Mutating an antibody Fv against a bacterial Fido domain protein

The target was a bacterial Fido domain-containing protein, possibly a single domain of a longer chain. The antibody's site on it was a largely helical surface of mixed hydrophobic and acidic side chains, together with nearby loops and the N-terminus.

Target sequence: MSPRFLSLAEVLEFHEDLLRSFGGKPGIRDLALLESAVVMPQSGSGQEYFHEFPFGMAAAYAYHIAQNHAFVDGNKRTALATALVFLEINGHPVLGGEAELEAATRRVASGKLDKDGFASILEKTYKLCKGGT

Starting Fv: VH: DVQLQESGPSLVKPSQTLSLTCSVTGDSITSQTASWIRKFPGNRLEYMGYVNVLGITFYNPSLKSRISITRDTSKNQYYLDLNSVTTEDTATYYCANTLRDYWGQGTLVTVSA VL: DIVLTQSPATLSVTPGNSVSLSCRASQSIYNYLHWYQQKSHESPRLLIKFASELASGIPSRFSGSGSGTDFTLSINSVETEDFGMYFCQQVYSLHKTFGGGTKLEIK

Predicted starting complex, target first:
Amino acid sequence: MSPRFLSLAEVLEFHEDLLRSFGGKPGIRDLALLESAVVMPQSGSGQEYFHEFPFGMAAAYAYHIAQNHAFVDGNKRTALATALVFLEINGHPVLGGEAELEAATRRVASGKLDKDGFASILEKTYKLCKGGT
Amino acid sequence: DVQLQESGPSLVKPSQTLSLTCSVTGDSITSQTASWIRKFPGNRLEYMGYVNVLGITFYNPSLKSRISITRDTSKNQYYLDLNSVTTEDTATYYCANTLRDYWGQGTLVTVSA
Amino acid sequence: DIVLTQSPATLSVTPGNSVSLSCRASQSIYNYLHWYQQKSHESPRLLIKFASELASGIPSRFSGSGSGTDFTLSINSVETEDFGMYFCQQVYSLHKTFGGGTKLEIK
Repeated sequence: MSPRFLSLAEVLEFHEDLLRSFGGKPGIRDLALLESAVVMPQSGSGQEYFHEFPFGMAAAYAYHIAQNHAFVDGNKRTALATALVFLEINGHPVLGGEAELEAATRRVASGKLDKDGFASILEKTYKLCKGGT
Repeated sequence: DVQLQESGPSLVKPSQTLSLTCSVTGDSITSQTASWIRKFPGNRLEYMGYVNVLGITFYNPSLKSRISITRDTSKNQYYLDLNSVTTEDTATYYCANTLRDYWGQGTLVTVSA
Repeated sequence: DIVLTQSPATLSVTPGNSVSLSCRASQSIYNYLHWYQQKSHESPRLLIKFASELASGIPSRFSGSGSGTDFTLSINSVETEDFGMYFCQQVYSLHKTFGGGTKLEIK
């Protein structure tokens, strides 16, 4: 159970692809805030992470990217995309519920939903939309 | 049950664009992912690219300059475009949701003058 | 790219015997390795996920082991329907790569 964390380079790639698909101005307003958001899910003490694998860690990506506003445009979409890619690469793909997850991401960005609340929504959506037989 | 089926030309001339369609039945592609994978003569597999439930794409770096993967949720289809093909692009092309192990049957595309 | 080297390229076996197929990665991929089977004129089928987890509907004679760079697919008591190609795939990178394959054929 060694989590595969997403790198800054990978998050930047998601952001570039999202801008190509949905529009928006490229650019990073604050690289230090972006780096902080990207490393937050793996933060911890000793051999213990502060965020629970996998949904707590996924929510930490989404929360910090959406809250930090480190990109010029596309912060909310990048936040959600990063969380979903993290879950997918770690064997917990969320295959549905996009409208609900986008609404939840907007609530995170506006301060109406915390990390634990977003983690719970991710886990609930995963279980409702769980693929495979 | 979800089914995937590839369609498109079986013969493409060098320098042209290879265009394939993956038709999905049994569920909406808004709840699916798709990978394009090809098998060359000699049985070597190559991962070409991936589109996720949000429509975000990831491409094989060696193909990135000439590949495009798109989708149309209203038609429930994925598309592969591969520009500037050569005979080395001759392969059987699969669309797949590898997260659920759903595969199309594959379509052989031959690139020949 | 993460390179996966499969060996042997071809493995001949009499049904009822057991075999092991090797996959070696060019860097550590932890347990992020899948195994696929592809029979003639069929699409690939997932056998093993995350090095050792048996995929749904796959017979228990299939098993996987290994971590880091060295992985093994084992088939206990090979059956006639098991002949075909076997591929490993790393899923550690977003650019997923396949091994060159091992052909399992009747001796």

The structures and binding effects described here may be plausible, but all were computed and none was measured. Numbering runs sequentially along each chain and follows no antibody scheme. Antibody residues are marked heavy-chain or light-chain.

In the starting model, CDR-H2 lay against the helices, with heavy-chain L54, I56 and F58 covering target F14, L18, L80, A81, L84 and V85. CDR-H3 reached target P93 and L95, while light-chain Y32 and Y92 both met target R4. A script chose the mutations, applying each round's set to the current lead, the best design up to that point.

Round 1 made light-chain N31Q in CDR-L1, where the asparagine had no lasting contact with the target. Taken alone, this mutation was predicted to give tighter binding than the start, and the variant became the current lead. The glutamine just brushed target M1 and S2. Its extra methylene probably brought the amide within reach of the N-terminus, though so light a contact is only a partial explanation.

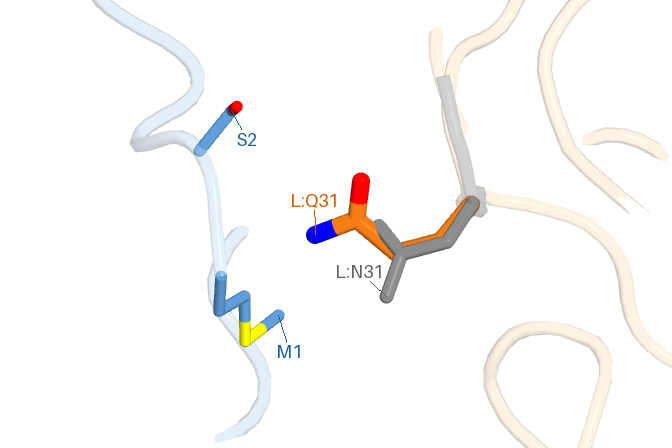
Light-chain N31Q beside target M1 and S2, with the old side chain gray, the new one orange and target residues blue. Here and below, any dashes link polar atoms that lie close in one sampled model; a bond that most other predictions lack is treated as absent in the text.

Round 2 tried heavy-chain F58L/R100Y. The phenylalanine had rested on target F14 and V85, and the arginine had lain against target L95 and hydrogen-bonded to the C129 backbone. In this variant, predicted binding was weaker than in the current lead, so it was dropped. The leucine kept target F14 but traded V85 for E13, the tyrosine found no steady partner, and heavy-chain L99 came away from target E88. Either mutation could have been responsible.

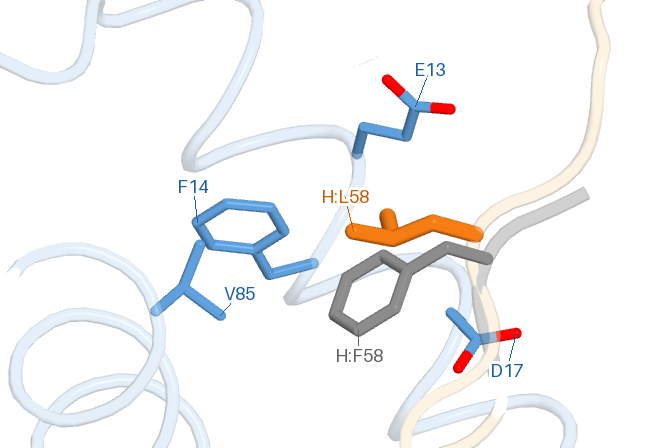
Heavy-chain F58L with target E13, F14, D17 and V85.

Round 3 brought heavy-chain T33V/L54T. The CDR-H1 threonine had only grazed target L95, whereas the CDR-H2 leucine had sat among target L80, A81, L84 and E98. The computed result was a large loss in affinity, and the lead stood. The new valine still grazed target L95, but the new threonine held only L84. I suspect a short polar side chain could not fill that mostly hydrophobic patch, although the mutations were not separated.

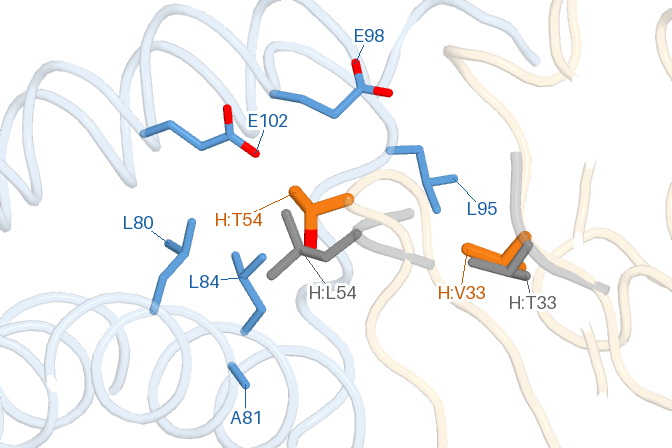
Heavy-chain T33V/L54T with target L80, A81, L84, L95, E98 and E102.

Round 4 made light-chain Y32I. This CDR-L1 tyrosine had packed against target M1 and R4, with hydrogen bonds to N90 and the backbone of S2 and R4. The variant was expected to bind far less tightly than the current lead and was discarded. It could not be placed on the target with confidence, so there were no new contacts to inspect. A beta-branched side chain is probably a poor substitute for a flat ring against methionine and arginine.

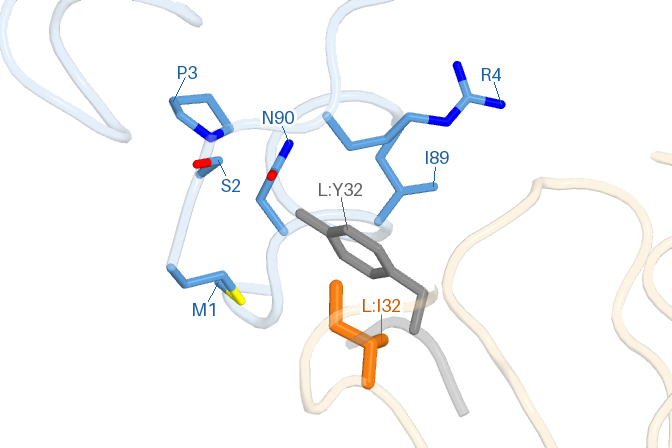
Light-chain Y32I with target M1, S2, P3, R4, I89 and N90.

Round 5 combined heavy-chain S31M/L99I with light-chain F50V. The serine had skimmed target L95 and G96, the leucine had leaned on E88, and the CDR-L2 phenylalanine had covered G91. Modelled binding was much weaker than in the current lead, which stayed. The methionine packed against target G96 and E98, and the isoleucine against E88, P93 and L95, but the valine made no stable contact and heavy-chain V53 lost target L95. The added packing may have come at the expense of the fit elsewhere.

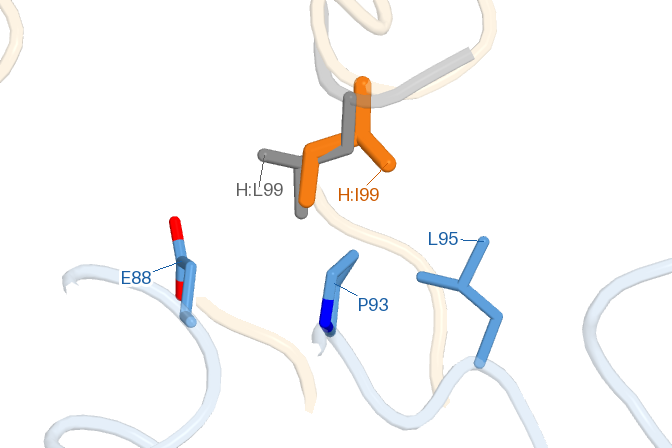
Heavy-chain L99I with target E88, P93 and L95.

Round 6 tried light-chain Q31K, replacing the glutamine that brushed target M1 and S2. The prediction was a large loss in affinity, so glutamine remained. The lysine settled on nothing, and a new salt bridge from light-chain K96 to target E88 did not compensate. A positive charge may be unwelcome near the target's N-terminus and R4, but the contacts hardly account for the size of the loss.

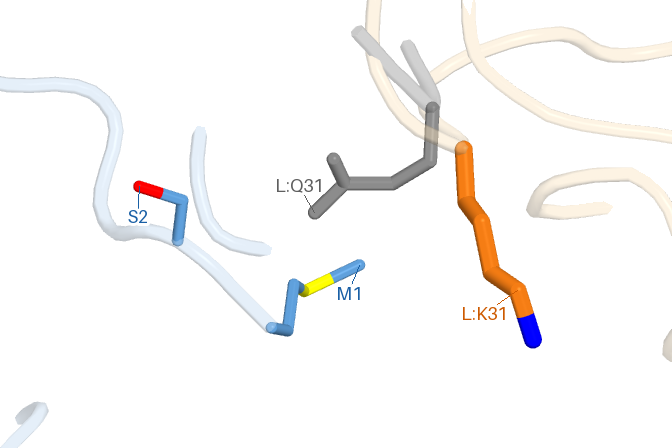
Light-chain Q31K with target M1 and S2.

Round 7 made heavy-chain S31E/Y50N. The serine had lightly touched target L95 and G96, and the CDR-H2 tyrosine had both packed against and hydrogen-bonded to target E88. The pair was predicted to bind less tightly than the current lead and was not kept. The glutamate made only glancing contact with target L95, G96 and C129, and the asparagine made none that lasted. Losing the hold on target E88 with nothing in its place seems the likelier cause.

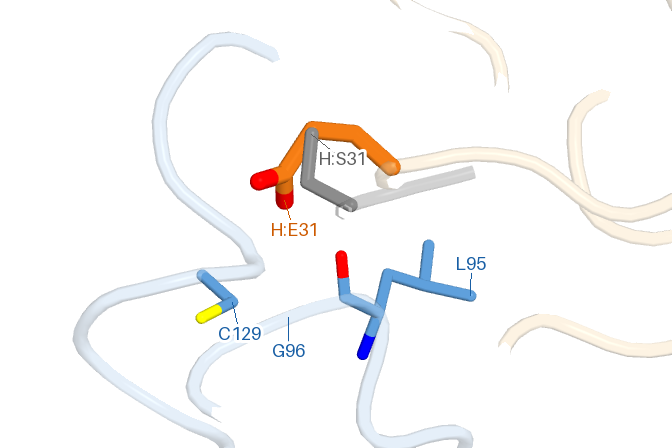
Heavy-chain S31E with target L95, G96 and C129.

Round 8 joined heavy-chain R100K to light-chain Y32W/L94Y. The arginine had engaged target L95 and C129, the tyrosine the target's N-terminus and N90, and the CDR-L3 leucine target E10 and F14. Computed binding was far weaker than in the current lead, and the variant was set aside. No reliable pose emerged. Two bulkier side chains may have crowded the light-chain interface, but no single mutation can be blamed.

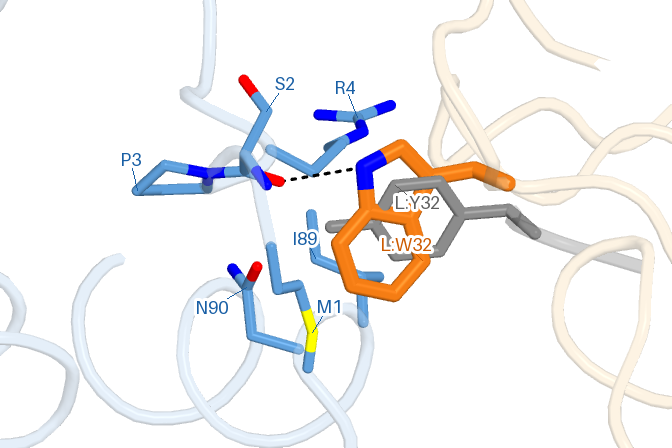
Light-chain Y32W with target M1, S2, P3, R4, I89 and N90.

Round 9 paired heavy-chain F58L with light-chain Y92K. The phenylalanine had covered target F14 and V85, and the CDR-L3 tyrosine had lain against target R4 while hydrogen-bonding to it through the main chain. The calculation gave a large loss in affinity, leaving the lead unchanged. The variant's placement was uncertain. Lysine beside target R4 would plausibly replace ring packing with repulsion, although heavy-chain F58L, also present in round 2, may have contributed.

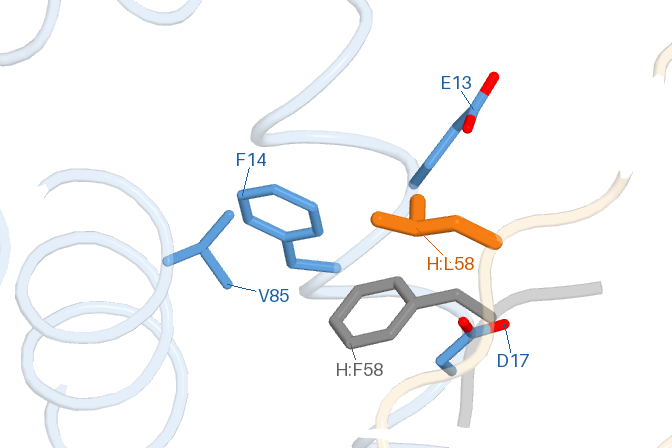
Heavy-chain F58L with target E13, F14, D17 and V85.

Round 10 tried heavy-chain G55Q/T57Y/R100M. In CDR-H2, the glycine had grazed target S21 and the threonine D17 and S21, while the CDR-H3 arginine had held target L95 and C129. This variant was expected to bind much less tightly than the current lead and went no further. Without a trustworthy pose, I can only suggest that replacing glycine strained the loop, that tyrosine fitted poorly, or that methionine could not supply the arginine's hydrogen bond.

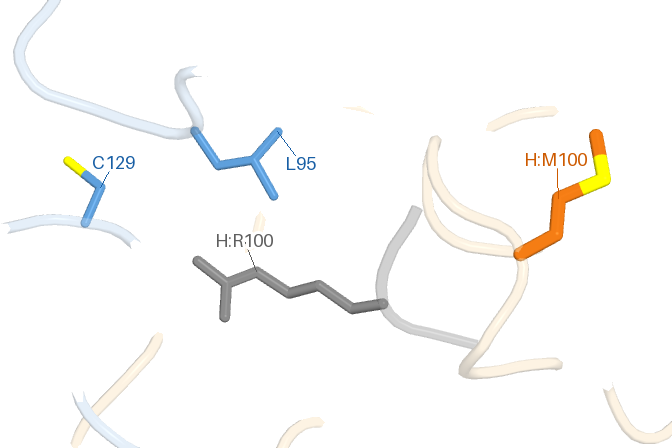
Heavy-chain R100M with target L95 and C129, the variant laid onto the earlier design's pose.

Round 11 combined heavy-chain I56V with light-chain Y32F. The isoleucine had packed against target L18 and A81, and the tyrosine against M1 and R4, with its hydrogen bonds to S2, R4 and N90. Predicted binding was stronger than in the current lead, and both mutations were carried forward. The valine kept only target L18, and the phenylalanine kept the packing without the hydrogen bonds. Their neighbours gained, however: heavy-chain T57 now hydrogen-bonded to target D17 through both backbone and side chain, and light-chain Q31 to the target S2 backbone. Slightly smaller residues may have let both loops settle. Read alongside round 4, this suggests that the ring at light-chain 32 mattered more than its hydroxyl.

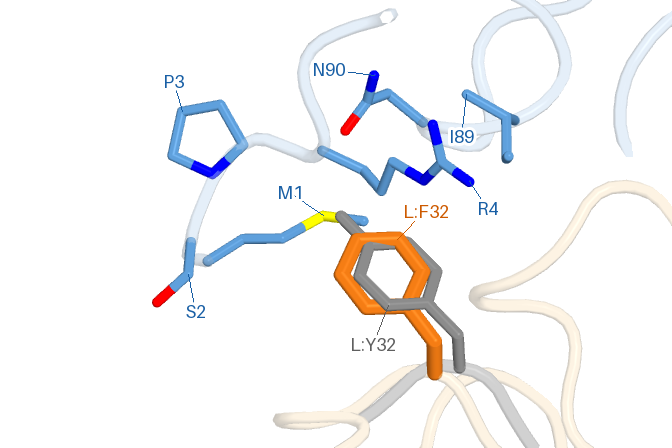
Light-chain Y32F with target M1, S2, P3, R4, I89 and N90.

Round 12 made heavy-chain S31K with light-chain Y92P. The serine had skimmed target L95 and G96, and the tyrosine had held target R4 by packing and a backbone hydrogen bond. The predicted outcome was a large loss in affinity, so neither was retained. The complex could not be modelled confidently. Proline removes the aromatic ring and constrains the backbone, so it could have spoiled both interactions with target R4, though it was not tested alone.

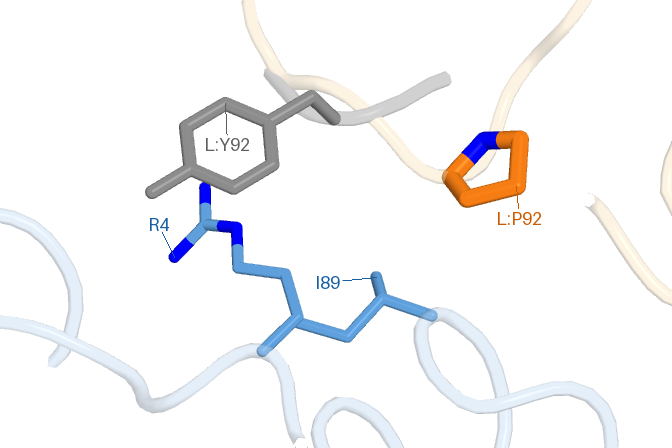
Light-chain Y92P with target R4 and I89.

Round 13 tried heavy-chain S31N/N52H/T57K. The serine had brushed target L95 and G96, the CDR-H2 asparagine had barely reached V85 and E88, and the threonine had hydrogen-bonded to D17. Taken together, these were predicted to bind more tightly than the current lead, and the variant replaced it. Heavy-chain N31 remained peripheral. Heavy-chain H52 packed against target L84 and V85 and hydrogen-bonded to E88, which lost its contacts with heavy-chain Y50 and light-chain K96. Heavy-chain K57 kept the backbone hydrogen bond to target D17, added packing and a salt bridge there, and hydrogen-bonded to S21. Heavy-chain V56 also picked up target F14. Better filling and charge pairing probably helped, but the credit cannot be divided between histidine and lysine.

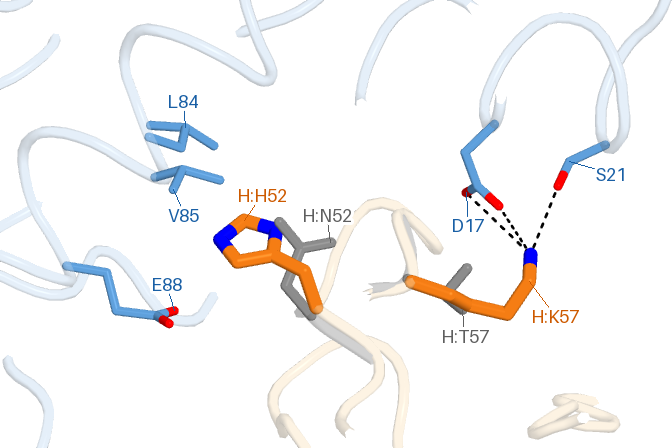
Heavy-chain N52H/T57K with target D17, S21, L84, V85 and E88.

Round 14 made the reversion heavy-chain N31S, where the asparagine had lightly touched target L95 and G96. Modelled binding was about as strong as in the current lead, which was retained. The serine made the same faint contacts, while heavy-chain V56 gained target D17 and light-chain K49 hydrogen-bonded to the target T133 backbone. The previous round's predicted gain therefore probably came from CDR-H2.

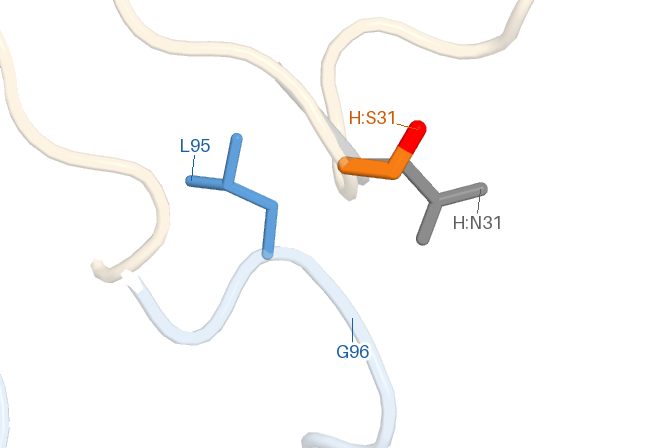
Heavy-chain N31S with target L95 and G96.

Round 15 replaced that same asparagine beside target L95 and G96 by making heavy-chain N31R. Computed affinity was essentially unchanged, and so the lead stayed. Even arginine only grazed those residues. Elsewhere, the hydrogen bond to target E88 passed from heavy-chain H52 to heavy-chain Y50, and heavy-chain V56 met target D17. Heavy-chain 31 apparently lay too near the rim for these substitutions to matter.

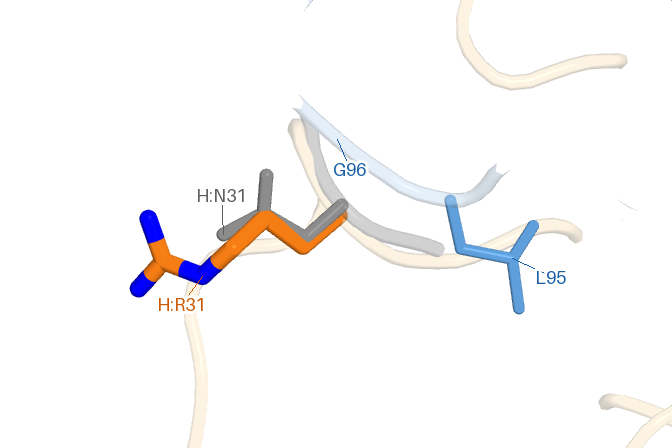
Heavy-chain N31R with target L95 and G96.

Round 16 tried heavy-chain L54M, at the leucine nestled among target L80, A81, L84 and E98. On its own, the mutation was expected to leave binding about as tight as in the current lead, and it was not adopted. Methionine reached the same residues. Considered with the threonine of round 3, this suggests that the patch needed hydrophobic bulk more than an exact shape.

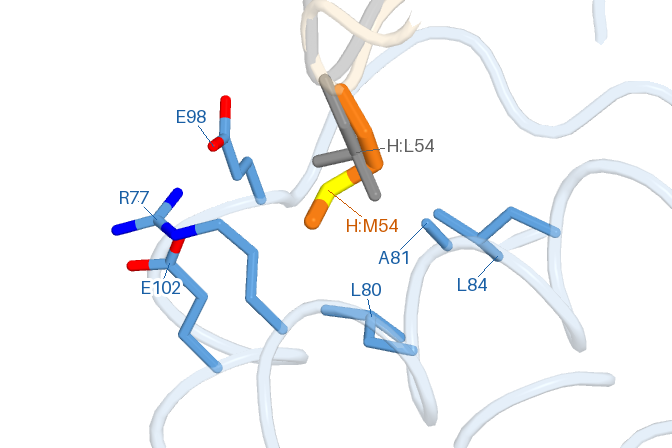
Heavy-chain L54M with target R77, L80, A81, L84, E98 and E102.

Round 17 combined heavy-chain K57Y with light-chain Q31E/S56Q. The lysine had gripped target D17 and S21, the glutamine had engaged M1 and the S2 backbone, and the CDR-L2 serine had had no steady partner. Predicted binding was far weaker than in the current lead, and the variant was rejected. The tyrosine packed only against target S21, the glutamate scarcely touched M1, and the new glutamine grazed G132. Heavy-chain H52, L54 and V56 lost target V85, A81 and F14, respectively. Heavy-chain Y59 gained target R20, and heavy-chain K64 formed salt bridges with target E16 and D17. CDR-H2 seems to have shifted on the helices, though the lost light-chain hydrogen bond may also have counted.

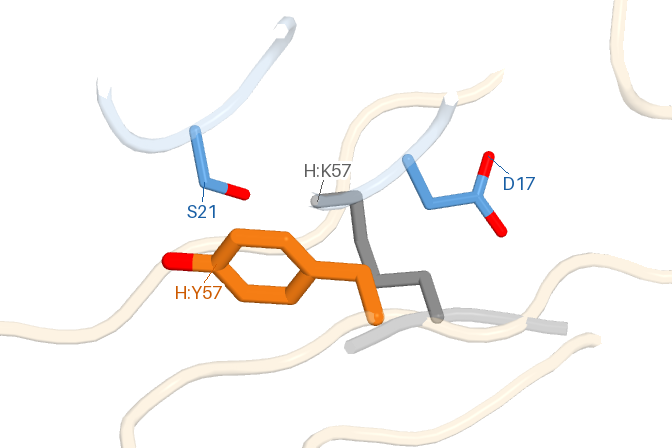
Heavy-chain K57Y with target D17 and S21.

The best design overall was that of round 13, carrying heavy-chain S31N/N52H/I56V/T57K and light-chain N31Q/Y32F. It was predicted to bind far better than the start, and its interface was modelled with confidence.

Final Fv: VH: DVQLQESGPSLVKPSQTLSLTCSVTGDSITNQTASWIRKFPGNRLEYMGYVHVLGVKFYNPSLKSRISITRDTSKNQYYLDLNSVTTEDTATYYCANTLRDYWGQGTLVTVSA VL: DIVLTQSPATLSVTPGNSVSLSCRASQSIYQFLHWYQQKSHESPRLLIKFASELASGIPSRFSGSGSGTDFTLSINSVETEDFGMYFCQQVYSLHKTFGGGTKLEIK

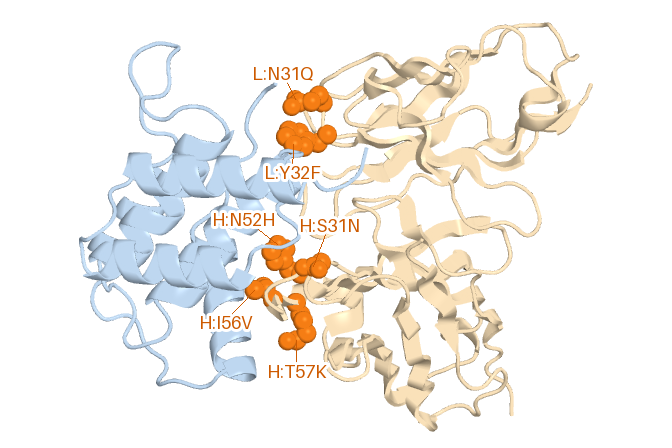
The whole final complex, with the target pale blue, the antibody pale orange and side chains that differ from the start as orange spheres.

The predictions favor a binder that holds the target's helices with CDR-H2 and its N-terminus with the light chain. On the helices, they favor leucine or methionine at heavy-chain 54 for the patch around target L80 and L84, and a compact hydrophobic residue at heavy-chain 56 for target F14 and L18. Heavy-chain H52 and K57, introduced together, supply a hydrogen-bonding ring for target E88 and a positive charge for D17. At the N-terminus, the preference is for neutral glutamine at light-chain 31, phenylalanine at light-chain 32 and the original tyrosine at light-chain 92, gathered around target M1, S2 and R4. Heavy-chain V53, K64, L99 and R100 and light-chain Y30, F50 and L94 complete the interface, while heavy-chain 31 accepts serine, asparagine or arginine.

The clearest things to avoid, each predicted to be costly by itself, are lysine at light-chain 31 and isoleucine in place of the ring at light-chain 32. With less certainty, because the mutations came in groups, the predictions also argue against a small polar residue at heavy-chain 54, tyrosine at heavy-chain 57, and replacing heavy-chain F58, heavy-chain R100 or light-chain Y92.